# Mutating a minibinder against EutR

The target is the HTH-type DNA-binding transcriptional activator EutR from Gammaproteobacteria, or possibly one domain of it.

Target sequence: MLDLCNQLHVSRRTLQNAFHAILGIGPNAWLKRIRLNAVRRELISPWSQSSTVKEAAMQWGFWHLGQFATDYQQLFAEKPSLTLHQRMRQWM

Starting binder, 91 residues: SDQKKFTKAMREFMSKEFTKKQLKKAAKELKKVDPEFAKIFEDFSKSNKEADAQVYFIFGLIALQLEAKKTGDEKKIKKLIKIIEKLLKNQ

Co-folded model of the target and the binder:
């Protein structure tokens, strides 16, 4: 973010305001949704290298796992551990 | 207007997820418009996940459009719209 602002001579505040004007939500909330979708895809994939919820979450930049689990459940209406467990059932 | 077209195209782009391969293809077209950002994006995408690369590309497109608007470069804005529309079409 900071490198982009410096190169293009646009403030962080201006970029965030433009983002909100386009989408109606904040860039952090929107990025979180994209990252949560990515984690979910990894959790359901049988070819994933991630063997735990923690590994998948950290790979996508979620370092606070309690908050991650809350955000994940809010978006998908299920716990990430259940998603991972259902991967095993799907391939049985 | 070009501003409304840009906003519409960006909203659709931001509502979908793209692979690094798709974003890199769009970045090649961007080299003709703004080679400095295209280089920075390519460097960023090498060491970052697809979701982060897409967010970075979104911010880059917004910043480029804002600069073009400030300088009255309507041709650049139209080129940015075309790049976004091509990216959406190839999905």
């Amino acid at each position: 973010m900071l490198d982009l602002c410096n190169q293009l001579h646009v403030s962080r505040r201006t970029l965030q305001n433009a983002f909100h004007a386009i989408l109606g939500i904040g860039p952090n909330a929107w990025l979180k949704r994209i990252r949560l979708n990515a984690v979910r895809r990894e959790l359901i994939s049988p070819w994933s290298q991630s063997s735990t919820v923690k590994e998948a979450a950290m790979q996508w930049g979620f370092w606070h796992l309690g908050q991650f689990a809350t955000d994940y459940q809010q978006l998908f209406a299920e716990k990430p551990s259940l998603t991972l467990h259902q991967r095993m059932r799907q391939w049985m | 207007s070009d501003q409304k077209k840009f906003t519409k195209a960006m909203r659709e782009f931001m509502s979908k997820e793209f692979t690094k391969k798709q974003l890199k293809k769009a970045a090649k077209e961007l080299k003709k418009v703004d080679p400095e950002f295209a280089k920075i994006f390519e460097d960023f995408s090498k060491s970052n996940k697809e979701a982060d690369a897409q967010v970075y590309f979104i911010f880059g497109l917004i910043a480029l459009q804002l600069e073009a608007k400030k300088t009255g470069d309507e041709k650049k804005i139209k080129k940015l719209i075309k790049i976004i529309e091509k990216l959406l079409k190839n999905q």

The binder rests mainly on its first and fourth helices. From helix 4, Val55, Ile58, Phe59 and Ile62 cover a hydrophobic patch that includes the target's Leu15, Phe19 and Trp30. Helix 1 lies along the target's Ile22, Leu23 and Trp30. Salt bridges join binder Glu17 to target Arg41, and binder Asp52 to target Arg35.

All structures and outcomes here are computed: a prediction, not an assay, decides how each mutant fares. Mutations are always in the binder, and each mutant is made from and compared with the best design so far, the incumbent.

## 1. Q54K and V55L

In helix 4, Gln54 grazes the target's Trp30, while Val55 rests against Trp30 and Leu31. With Q54K and V55L, predicted binding worsens.

Lys54 now lies against Trp30, and Leu55 also reaches the target's Phe19 and Pro27, but binder Met14 loses its backbone hydrogen bond to Trp30. The longer side chains may disturb the fit around that ring. The starting design stays.

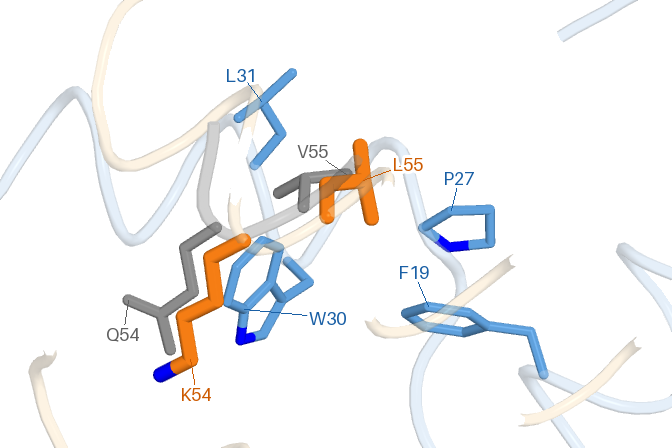
Q54K and V55L beside target Phe19, Pro27, Trp30 and Leu31, with old side chains gray, new ones orange and target residues blue. Dashes in these pictures mark polar contacts in a single prediction; the description keeps to bonds found in a majority of the models.

## 2. E36V

Glu36, in helix 3, has no lasting contact with the target. The binder bearing E36V is predicted to stick far worse than the incumbent.

No reliable bound arrangement emerges, and the contacts do not explain why. Valine is less suited to helices than glutamate, so the cost may lie in the binder's own structure.

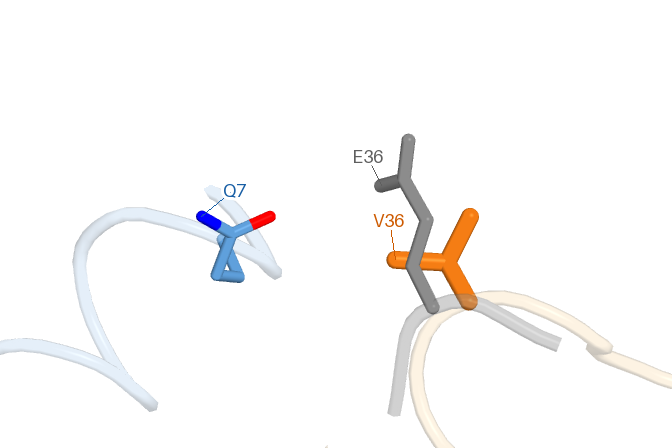
E36V with target Gln7.

## 3. S15A, D52T and E67D

Ser15 in helix 1 and Glu67 in helix 4 make no persistent target contacts, whereas Asp52 pairs with the target's Arg35. The S15A, D52T, E67D mutant is expected to lose much of its affinity.

It cannot be placed on the target with confidence. Threonine cannot form a salt bridge, which makes D52T a plausible cause, though the other mutations may contribute.

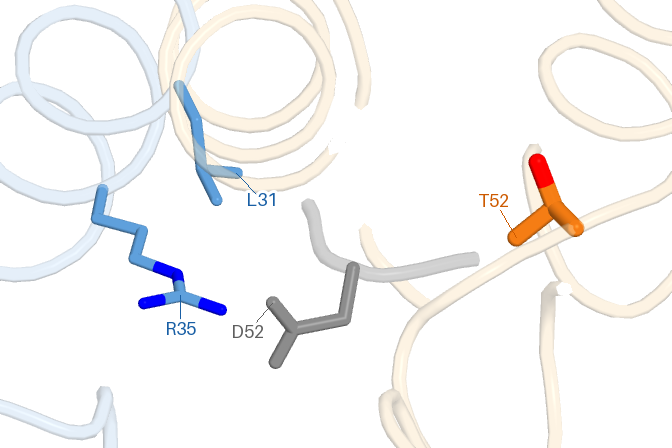
D52T, laid onto the earlier design's pose, with target Leu31 and Arg35.

## 4. A51P and V55L

Ala51, near the start of helix 4, touches the target's Ile34, and Val55 meets Trp30 and Leu31 a turn later. Predicted binding after A51P and V55L is sharply reduced.

The complex has no dependable pose. Both mutants containing Leu55 have fallen short, suggesting that leucine fits poorly there, but neither separates it from its companion mutation.

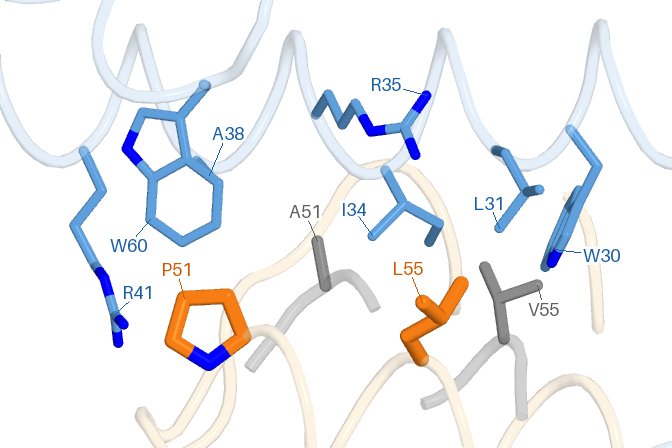
A51P and V55L amid target Trp30, Leu31, Ile34, Arg35, Ala38, Arg41 and Trp60.

## 5. E50D, A51P and D52E

At the beginning of helix 4, Glu50 has no regular partner, Ala51 touches the target's Ile34, and Asp52 pairs with its Arg35. For E50D, A51P and D52E together, the prediction is an improvement.

Asp50 remains without steady contacts, Pro51 keeps Ile34, and Glu52 keeps the salt bridge. Farther along, binder Ile62 gains target Ala18, while binder Ile58 leaves Trp30. Proline is often comfortable in a helix's first turn, and glutamate's extra reach may suit Arg35, but the credit cannot be divided. All three mutations pass into the new incumbent.

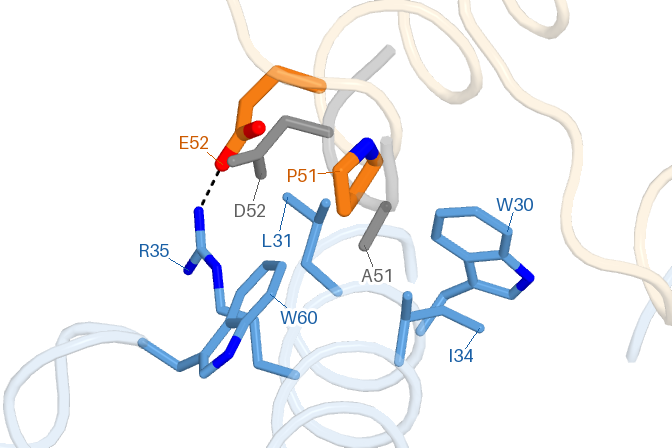
A51P and D52E beside target Trp30, Leu31, Ile34, Arg35 and Trp60.

## 6. E52P and L64P

Glu52 bridges to the target's Arg35, and Leu64, well into helix 4, leans on its Leu8. Frankly, the E52P, L64P mutant looks like a long step backward in predicted binding.

No credible complex results. Pro52 removes the acid, and Pro64 probably disrupts the helix, since proline lacks the backbone hydrogen needed in mid-helix. Either could be enough.

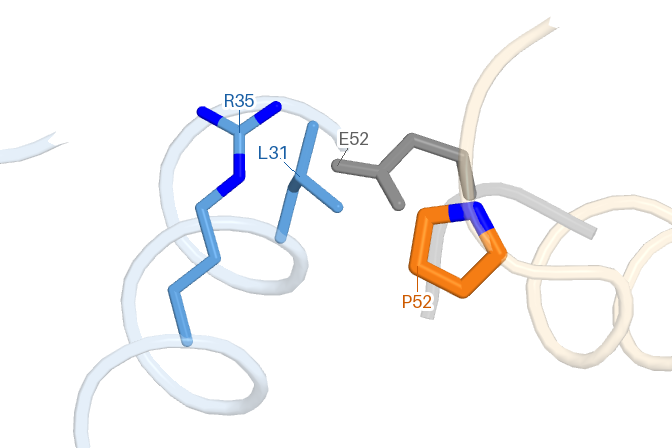
E52P with target Leu31 and Arg35.

## 7. E52K

E52K alone reverses the charge of the glutamate paired with the target's Arg35. Modelled binding worsens greatly.

The binder no longer settles into a trustworthy pose. Lysine probably replaces attraction to Arg35 with repulsion. Because nothing else changes, this is direct support for keeping an acid at position 52.

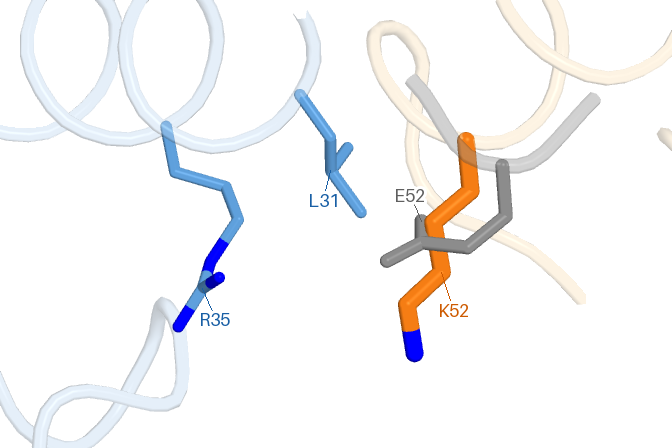
E52K with target Leu31 and Arg35.

## 8. K49D

Lys49, in the loop before helix 4, only brushes the target's Gln59. The binder bearing K49D is predicted to hold the target better than the incumbent.

Asp49 forms its own salt bridge to the target's Arg35, alongside binder Glu52. Replacing a positive charge with a negative one near this arginine likely explains the gain. K49D is carried forward.

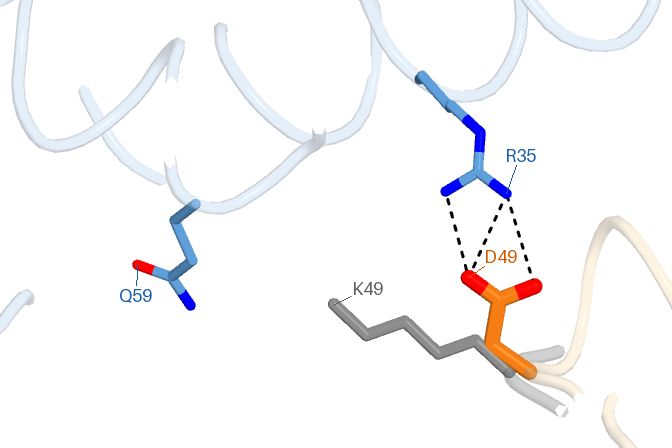
K49D with target Arg35 and Gln59.

## 9. M14P and A63I

Met14, in helix 1, touches the target's Phe19, Ile22 and Leu23, and its backbone hydrogen-bonds to Trp30. Ala63, in helix 4, sits against target Leu8. The M14P, A63I mutant is expected to suffer a large loss of affinity.

Its placement is uncertain. Proline may distort helix 1, and isoleucine may crowd a space suited to alanine, but their effects cannot be separated.

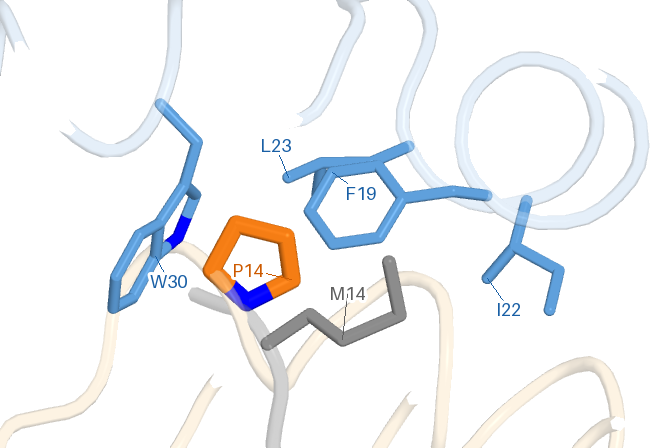
M14P, laid onto the earlier design's pose, with target Phe19, Ile22, Leu23 and Trp30.

## 10. D49K and P51A

Asp49 pairs with the target's Arg35, and Pro51 rests on its Ile34. D49K and P51A restore the starting residues, and predicted binding drops steeply.

Lys49 gives up the salt bridge and again just skims target Gln59, while Ala51 still touches Ile34. Elsewhere, binder Ile58 regains Trp30, and a hydrogen bond that binder Glu36 makes to target Gln7 in the incumbent disappears. The lost bridge probably matters, and losing the proline's rigidity may add to the cost.

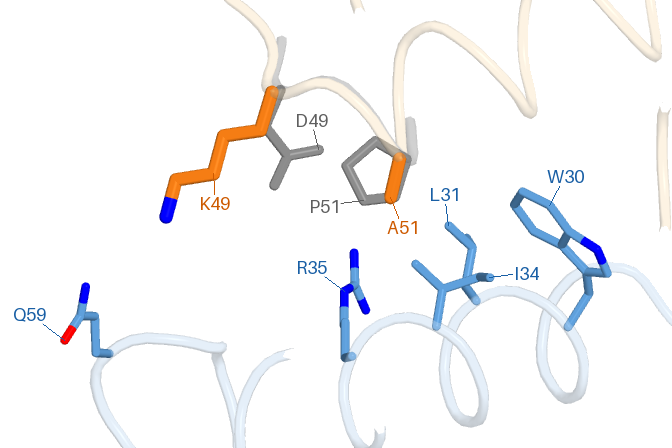
D49K and P51A among target Trp30, Leu31, Ile34, Arg35 and Gln59.

## 11. M14Q and F59L

Met14 lies against the target's Phe19, Ile22 and Leu23, with a backbone hydrogen bond to Trp30. Phe59, in helix 4, contacts target Met1, Leu15, Gln16, Phe19 and Pro27. The computed verdict on M14Q and F59L is an improvement.

Gln14 touches Leu23 and Trp30, keeps the backbone bond, and adds hydrogen bonds to Trp30 and Arg33. Leu59 retains the phenylalanine's partners except Gln16. Binder Val55 shifts from Leu31 toward Phe19 and Pro27, and Glu52 picks up Leu31, while Met10 and Ile62 lose Ile22 and Ala18, respectively.

Glutamine's amide seems suited to the polar edge of the patch, and the smaller leucine may let helix 4 settle differently. Neither is tested alone, and both join the incumbent.

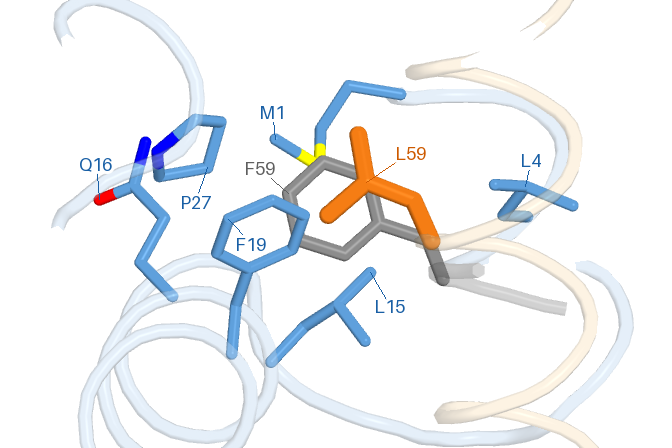
F59L among target Met1, Leu4, Leu15, Gln16, Phe19 and Pro27.

## 12. E17L

Glu17, in the loop after helix 1, touches the target's Ile34 and pairs with its Arg41. By prediction, E17L looks like a step backward.

Leu17 keeps Ile34 and reaches target Trp60, but the salt bridge is gone. The added hydrophobic contact apparently does not repay the loss of the charge pair, so Glu17 stays.

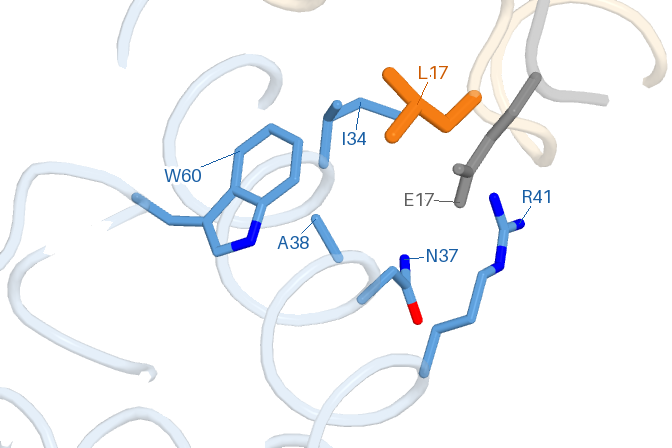
E17L beside target Ile34, Asn37, Ala38, Arg41 and Trp60.

## 13. E36Y, I40N and E67Y

In helix 3, Glu36 and Ile40 both touch the target's Gln7, with Glu36 hydrogen-bonding to it. Glu67, in helix 4, grazes target Leu8. With E36Y, I40N and E67Y, computed binding worsens.

Tyr36 hardly reaches Gln7, Asn40 meets target Leu4 instead, and Tyr67 lies against Leu8. Binder Phe37 loses Leu4, Glu52 loses Leu31, and Gln14 loses its backbone bond to Trp30. The weakened hold on Gln7 may contribute, though the disturbance is widespread.

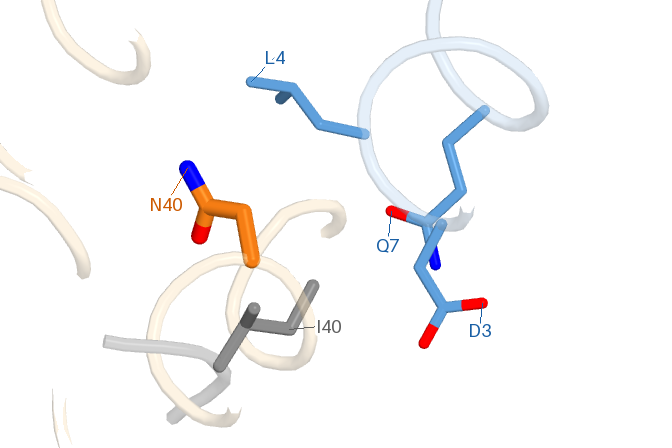
I40N with target Asp3, Leu4 and Gln7.

## 14. Q14V, G60V and E67M

Gln14 hydrogen-bonds to the target's Trp30 and Arg33. In helix 4, Gly60 and Glu67 lightly touch target Leu4 and Leu8, respectively. The binder bearing Q14V, G60V and E67M is predicted to stick far worse than the incumbent.

No convincing bound structure appears. Val14 has no side-chain amide for hydrogen bonding, and Val60 adds bulk where there may be little room, but no single mutation can be blamed.

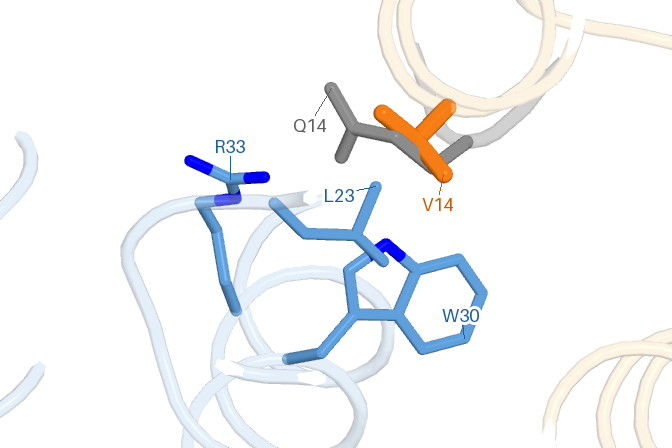
Q14V, laid onto the earlier design's pose, with target Leu23, Trp30 and Arg33.

## 15. T7A, P51H and E52K

Thr7, in helix 1, brushes the target's Ile22. Pro51 lies against target Ile34 and Trp60, while Glu52 touches Leu31 and pairs with Arg35. The T7A, P51H, E52K mutant is expected to lose affinity heavily.

Its pose is unresolved. E52K did comparable damage alone, so this result says little about the other mutations.

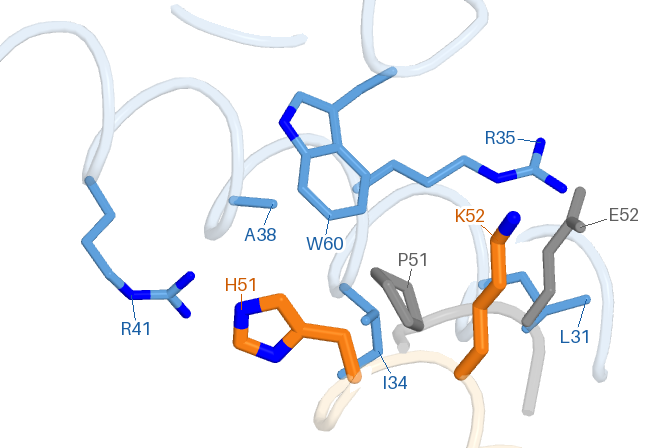
P51H and E52K amid target Leu31, Ile34, Arg35, Ala38, Arg41 and Trp60.

## 16. D49W, E52Y and L64S

Asp49 and Glu52 both pair with the target's Arg35, and Leu64 contacts its Leu8. Modelled binding after D49W, E52Y and L64S is greatly reduced.

Tyr52 still lies against Leu31 and Arg35, but the salt bridges vanish, and neither Trp49 nor Ser64 holds a contact. Helix 1 gains contact with target Ile22, while Gln14 loses its backbone bond to Trp30. Aromatic bulk seems a poor substitute for negative charge here, although Ser64 may share the blame.

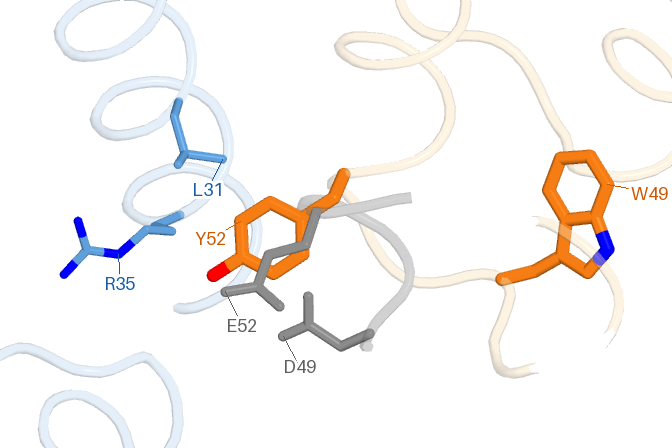
D49W and E52Y with target Leu31 and Arg35.

## 17. I62T and L64V

In helix 4, Ile62 nestles among the target's Leu15, Phe19 and Ile22, and Leu64 touches its Leu8. For I62T and L64V, the prediction is a major setback.

Thr62 keeps Leu15 and meets Ala18 but loses Phe19 and Ile22, whereas Val64 retains Leu8. A smaller, polar residue probably fills this hydrophobic site poorly, though valine could also weaken the helix.

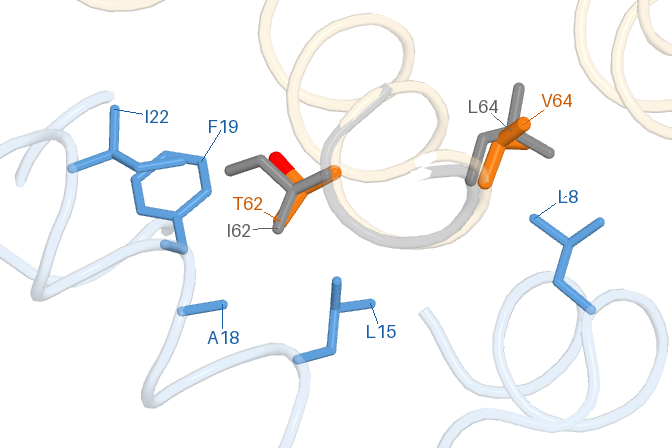
I62T and L64V beside target Leu8, Leu15, Ala18, Phe19 and Ile22.

## What the target wants

The best design is mutant 11, which carries M14Q, K49D, E50D, A51P, D52E and F59L. Its interface is modelled with confidence, and its predicted binding is far better than that of the starting design.

Final sequence: SDQKKFTKAMREFQSKEFTKKQLKKAAKELKKVDPEFAKIFEDFSKSNDDPEAQVYFILGLIALQLEAKKTGDEKKIKKLIKIIEKLLKNQ

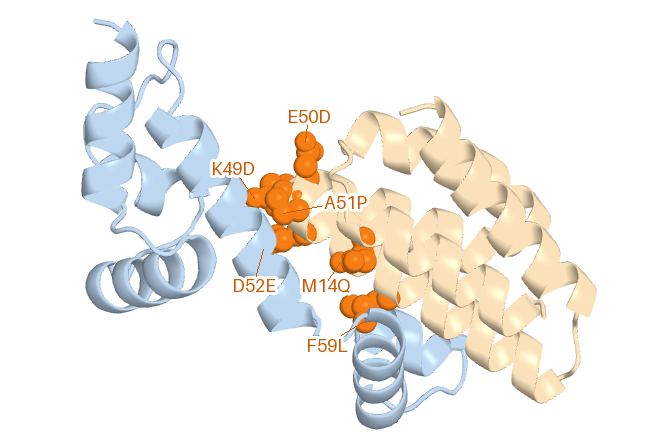
The final complex, with the target pale blue, the binder pale orange and side chains that differ from the start as orange spheres.

The predictions favor a hydrophobic center bordered by specific polar partners. Binder Val55, Ile58, Leu59 and Ile62 cover the patch around target Leu15, Phe19 and Trp30, while Ala63 and Leu64 meet Leu8. Aliphatic side chains serve well here, and additional contacts do not guarantee a gain.

The clearest evidence concerns charge. Single mutations support acids at binder positions 49 and 52, facing target Arg35, and at position 17, facing Arg41. Glu36 also appears worth keeping near target Gln7. Gln14, bonded to target Trp30 and Arg33, and Pro51, against Ile34 and Trp60, are favored only as parts of combinations.

The predictions argue against lysine near Arg35 and against trading these acids for hydrophobic residues. Less certainly, since the mutations came with others, they disfavor leucine at binder position 55, a small polar residue at 62, and proline at 14, 52 or 64.